User: The target is ribosome hibernation promoting factor: MEIKVKAIHFNATDKLQDFIEKKVAKLEKLEENITKVEVTLNVVKPESANNKETAIHLFVPGAELHAEKTCDTFEEGVDLCVDILKRQLEKQKEKKSGK
The starting design is an 80-residue minibinder: SEEEEEELMREYLREVAEADTDDPEVALRLFLAFIDRVQRRRGGPVDEVTFDRYLRRFRREVRRIWARRRRRRRRRHHHQ

Predicted starting complex, target first:
């Protein structure tokens, strides 16, 4: 599983990078065939609170899954996105198993 | 240098004020232009800590500018 983190207009700290990799790695426990995870960190509406956008694309054979959240911190956004993707993977596995 | 980046921040905040608008897209465009100028002077991307510091300051200053703008527009309306 390859994890790519792209911060738009800045470099993520090692601490944030490590946090993201740790949280995203939990998805591999649900799906061993994940080929890549792309995490994009962006700022929207710089004049407002709650302006940090996190998007996660999860690549599996034959499909892409996506989650996006805008929060006060990127860490919160990552946590919420991983929860969304975890539920999507669980549903996808249930369908495959129930053939 | 930090002094040069400070002067740049003031320049872009003056542009926010001169635009005479509260459009979030104008604020976003000017903040990203500021960051681009900083990155060009440094020869590379700004780190997360620096980026967040500038973002928080820009937010604080733009909100002050827009509050002053609202007060000016109320006084002009009252004068009529």
């Amino acid at each position: 599983m390859e994890i790519k983190v792209k911060a738009i207009h800045f470099n993520a700290t090692d601490k944030l990078q490590d946090f993201i990799e740790k949280k995203v790695a939990k998805l591999e426990k649900l799906e061993e065939n994940i080929t890549k995870v792309e995490v994009t960190l962006n700022v929207v509406k710089p004049e407002s609170a709650n302006n940090k956008e996190t998007a996660i694309h999860l690549f599996v054979p034959g499909a892409e899954l996506h989650a996006e959240k805008t929060c006060d911190t990127f860490e919160e956004g990552v946590d919420l996105c991983v929860d969304i993707l975890k539920r999507q993977l669980e549903k996808q596995k249930e369908k495959k198993s129930g053939k | 240098s930090e002094e040069e980046e400070e002067e740049l921040m003031r320049e872009y905040l003056r542009e926010v004020a001169e635009a005479d608008t509260d459009d979030p897209e104008v604020a976003l465009r000017l903040f990203l232009a500021f960051i681009d100028r900083v990155q060009r002077r440094r020869g590379g991307p700004v780190d997360e800590v620096t980026f967040d510091r500038y973002l928080r300051r820009f937010r604080r200053e733009v909100r002050r500018i827009w509050a002053r703008r609202r007060r000016r527009r109320r006084r002009r309306h009252h004068h009529q």
How does it sit?

Reply: Every structure and binding outcome here is computed, not measured. The binder's second and third helices and their connecting loop cover two mostly looped stretches of the target, H9 to T13 and V43 to K52. Binder L28, F31, L55 and F58 gather around target P46, while binder V46 and E48 form backbone hydrogen bonds with target N11.

User: The first trial is P24N. Binder P24, in helix 2, rests against target E47. Is predicted binding tighter or looser?

Reply: Looser, and no reliable pose emerges. Proline may help shape the start of this helix in a way asparagine cannot.

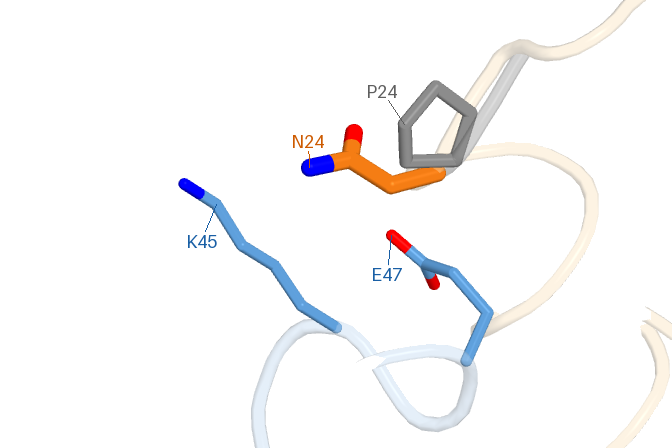
P24N beside target K45 and E47, with the old side chain gray, the new one orange and target residues blue. Only one of the repeated predictions is pictured each time, with dashes for its possible hydrogen bonds; the text goes by what most predictions agree on, which may be fewer bonds.

User: In the binder, I35 grazes target H9, D47 grazes F10 and N11, and V49 grazes T13. How would you describe the predicted impact of I35Y+D47L+V49N?

Reply: Negative, most likely. The binder's placement becomes uncertain, and such light original contacts don't explain why.

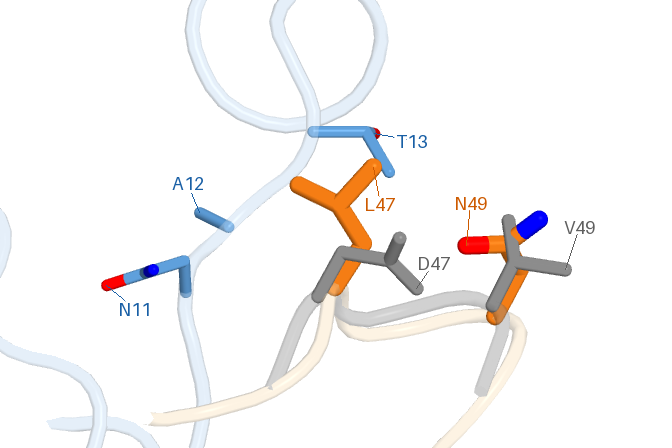
D47L+V49N near target N11, A12 and T13.

User: Binder V46, in the loop, touches target F10 and hydrogen-bonds to N11. Can V46N out-bind the working design?

Reply: No, it is predicted to tie. The F10 contact goes, the N11 bond stays, and binder Q39 gains a hydrogen bond to the target's H9 backbone. This position seems to work mainly through its backbone.

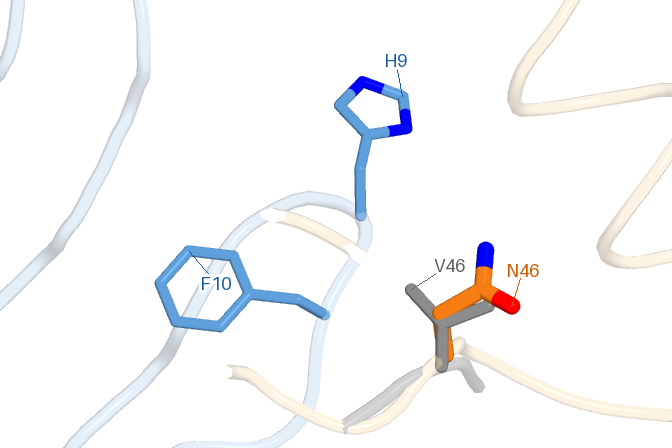
V46N with target H9 and F10.

User: Binder L32 meets target H9, binder P45 meets target N11, and binder D52 forms a salt bridge with target K52. Does L32I+P45D+D52W enhance modelled binding?

Reply: No, it reduces it sharply, leaving no dependable pose. Tryptophan cannot make the salt bridge and losing proline may relax the loop, but their effects cannot be separated.

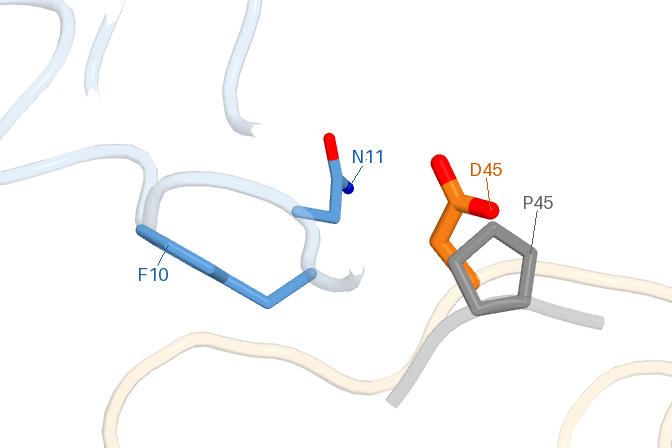
P45D next to target F10 and N11.

User: Binder E48 touches target F10, A12 and L16 and hydrogen-bonds to N11 and T13. Binder R59 lies along target E47 to A49, and binder R63 bonds to that E47's backbone. Tighter or looser after E48L+R59E+R63Y?

Reply: Much looser, by prediction, with no trustworthy placement. Leucine has no side-chain hydrogen bond to offer, and glutamate at binder 59 might repel target E47.

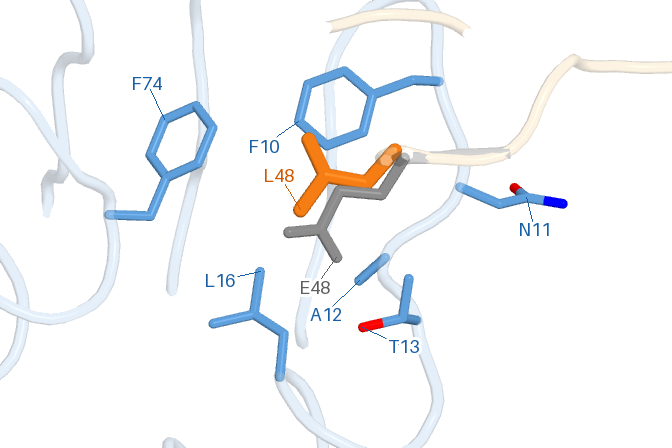
E48L among target F10 to T13, L16 and F74.

User: Binder F51 contacts target H9, F10 and V43. What impact is expected from F51S+R59Q+R63E, which also replaces those two arginines?

Reply: Negative, most likely, and the pose is uncertain. Removing a large hydrophobic ring could contribute, as could losing positive charge near target E47.

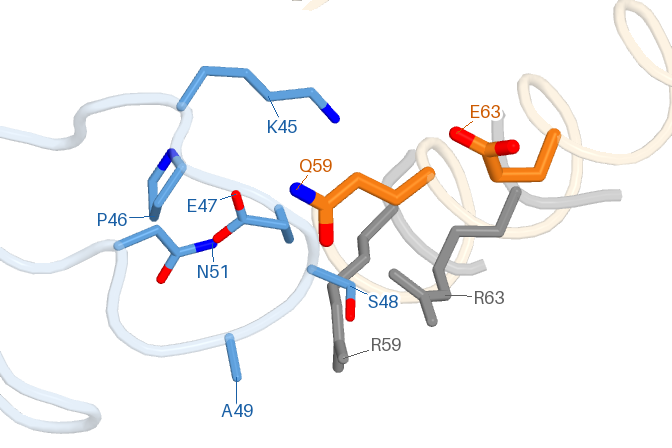
R59Q+R63E along target K45 to A49 and N51.

User: Binder L55 touches target V43 and P46, while binder P24 and W66 touch target E47. Can P24N+L55Q+W66R out-bind the working design?

Reply: No, it is predicted to fall short, without a convincing pose. P24N does that alone, so this says little about the other mutations.

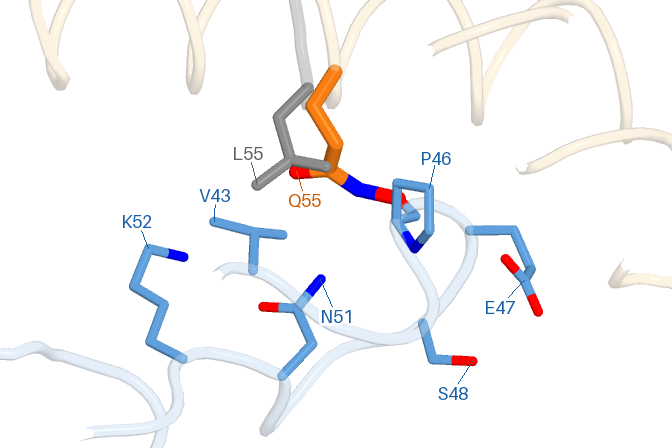
L55Q with target V43, P46, E47, S48, N51 and K52.

User: Does L32N, replacing the binder leucine against target H9, enhance predicted binding?

Reply: Yes, and it joins the working design. N32 still touches target H9, and binder I35 now settles against it too, although binder P24 and V46 lose their contacts with target E47 and F10. A smaller, polar neighbor may suit the histidine better.

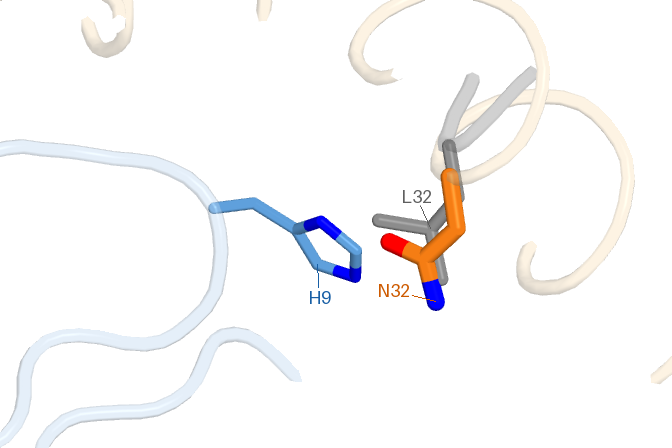
L32N beside target H9.

User: Binder F31, in helix 2, sits against target P46. Tighter or looser after F31L?

Reply: Far looser in the prediction, with no credible pose. Aromatic rings pair well with proline, and leucine probably cannot supply that broad, flat surface.

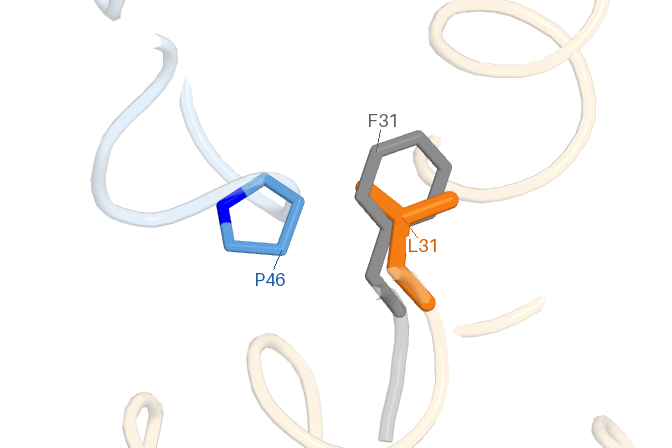
F31L beside target P46.

User: Binder I35 now leans on target H9. How would you describe the computed impact of I35M?

Reply: Strongly positive, most likely, so it is carried forward. M35 keeps the H9 contact while binder Q39 loses its own. Binder P45 gains contact with target F10 and a backbone hydrogen bond to N11. Flexible, unbranched methionine may let the loop seat more closely.

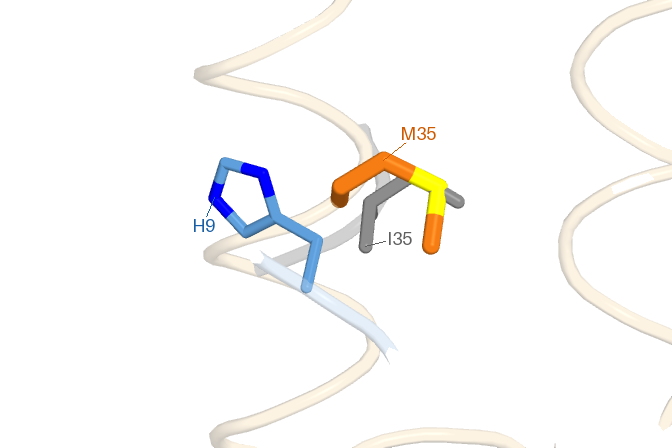
I35M against target H9.

User: Binder R59, in helix 3, touches target E47 and S48. Can R59H out-bind the working design?

Reply: No, the prediction is a tie, so arginine stays. Histidine keeps both contacts, reaches target P46 and bonds to the E47 backbone, while binder A27 loses touch with that glutamate. A full positive charge seems unnecessary here.

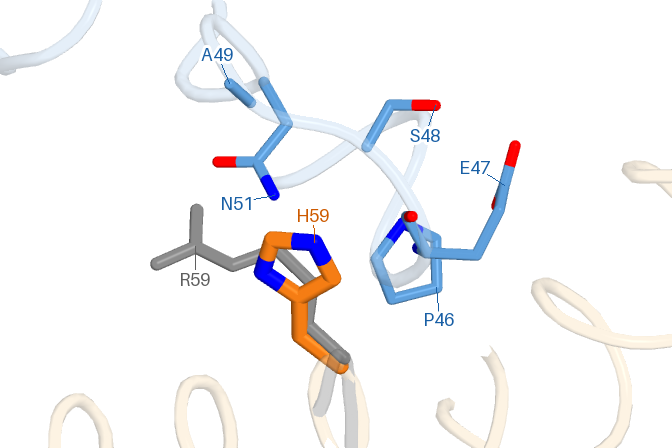
R59H with target P46 to A49 and N51.

User: Binder Q39 skims target H9. Binder E48 bonds to target N11 and T13 but lies near the similarly charged target E75, and binder D52 pairs with target K52. Does Q39N+E48Q+D52E enhance predicted binding?

Reply: Yes, and all three enter the working design. Binder N39 hydrogen-bonds to the target's H9 backbone, and binder N32 now hydrogen-bonds to H9 as well. Binder Q48 keeps the bonds to the N11 and T13 backbones and sheds the charge, and binder E52 retains the salt bridge. Better polar pairing around H9 is plausible, but no single mutation can take the credit.

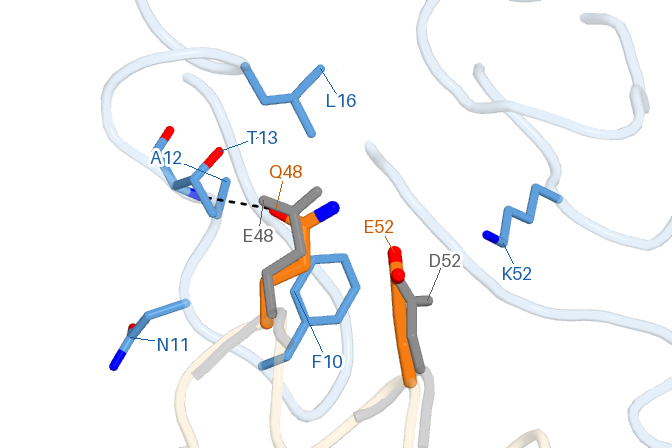
E48Q+D52E with target F10 to T13, L16 and K52.

User: Binder F58, in helix 3, also borders target P46. Tighter or looser after F58M?

Reply: Looser, the prediction says. Methionine makes no consistent target contact, and binder D36 loses a hydrogen bond to target H9. The ring probably helps enclose the proline and steady the whole pose.

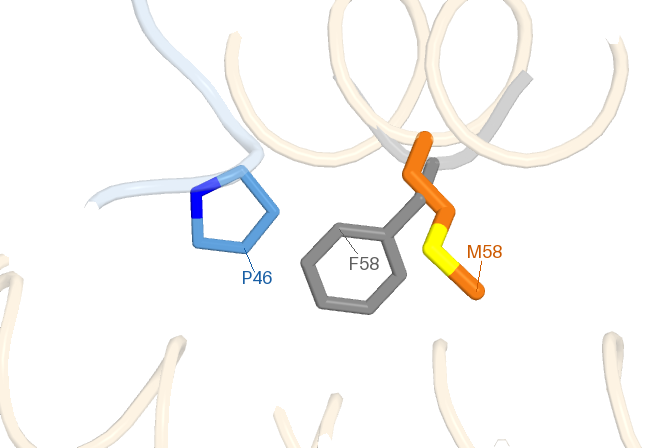
F58M near target P46.

User: Back at binder F31, against target P46, what is the expected impact of F31V?

Reply: Strongly negative, most likely. Valine still touches the proline, but binder L55 and F58 no longer do. Binder N32 loses its hydrogen bond to target H9, though binder R59 gains one to the target's E47 backbone. Together with F31L, this suggests the phenylalanine organizes the cluster around the proline.

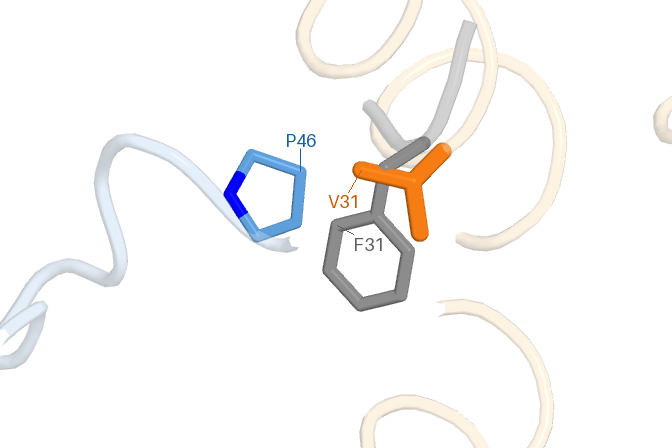
F31V next to target P46.

User: Binder Q48 touches target F10 and A12 and bonds to the N11 and T13 backbones. Can the reversion Q48E out-bind the working design?

Reply: No, they are predicted to tie, and glutamine stays. Glutamate keeps those bonds, adds another to target T13 and loses the A12 contact. The earlier gain therefore probably owes more to Q39N, D52E or both than to removing this charge.

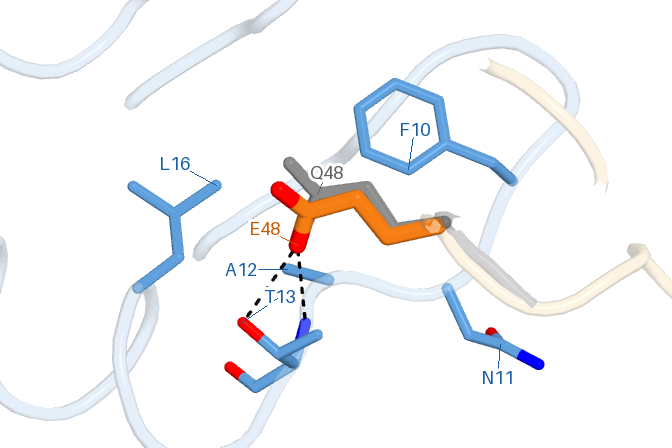
Q48E with target F10 to T13 and L16.

User: Besides that glutamine, binder F51 touches target H9, F10 and V43, and binder V62 touches target E47. Does Q48M+F51L+V62F enhance modelled binding?

Reply: No, it greatly reduces it. Binder M48 reaches target L16 and F74, but its hydrogen bonds to N11 and T13 vanish. Binder L51 and N32 lose their contact and hydrogen bond, respectively, with target H9, while binder F62 still touches target E47. Extra hydrophobic contact apparently fails to repay these losses, though no mutation is isolated.

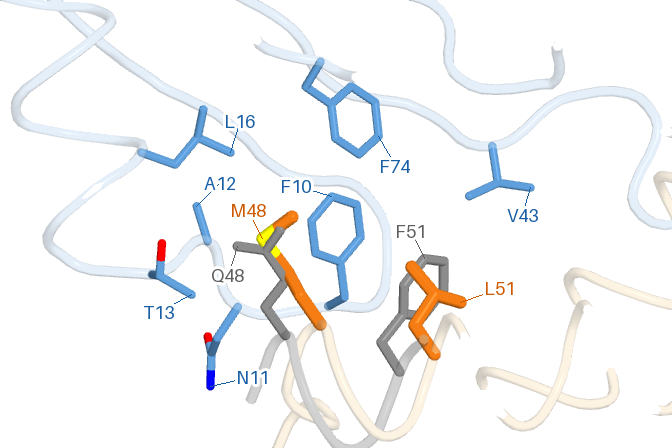
Q48M+F51L among target F10 to T13, L16, V43 and F74.

User: Which design is best overall?

Reply: The one carrying L32N+I35M+Q39N+E48Q+D52E, which has a confidently modelled interface and is predicted to bind far better than the start: SEEEEEELMREYLREVAEADTDDPEVALRLFNAFMDRVNRRRGGPVDQVTFERYLRRFRREVRRIWARRRRRRRRRHHHQ

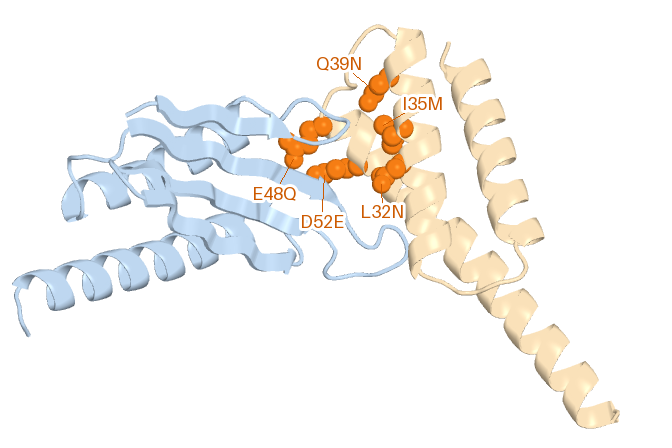
The final complex, with the target pale blue, the binder pale orange and side chains that differ from the start as orange spheres.

User: What does this target want from a binder?

Reply: The predictions favor a hydrophobic cradle for target P46, with phenylalanines at binder 31 and 58, flanked by L28 and L55. Around target H9, they favor asparagine at binder 32 and methionine at 35, with hydrogen bonds from D36 and N39 alongside. Target N11 and T13 suit backbone pairing with binder 45, 46 and 48, with either glutamine or glutamate at 48. Binder 59 accepts arginine or histidine.

The predictions argue against smaller aliphatic residues at binder 31, methionine at 58 and asparagine at 24. More tentatively, since the evidence comes from combined mutations, they favor keeping binder F51 and an acid at binder 52 facing target K52, and avoiding hydrophobic residues at binder 48 or acids near target E47.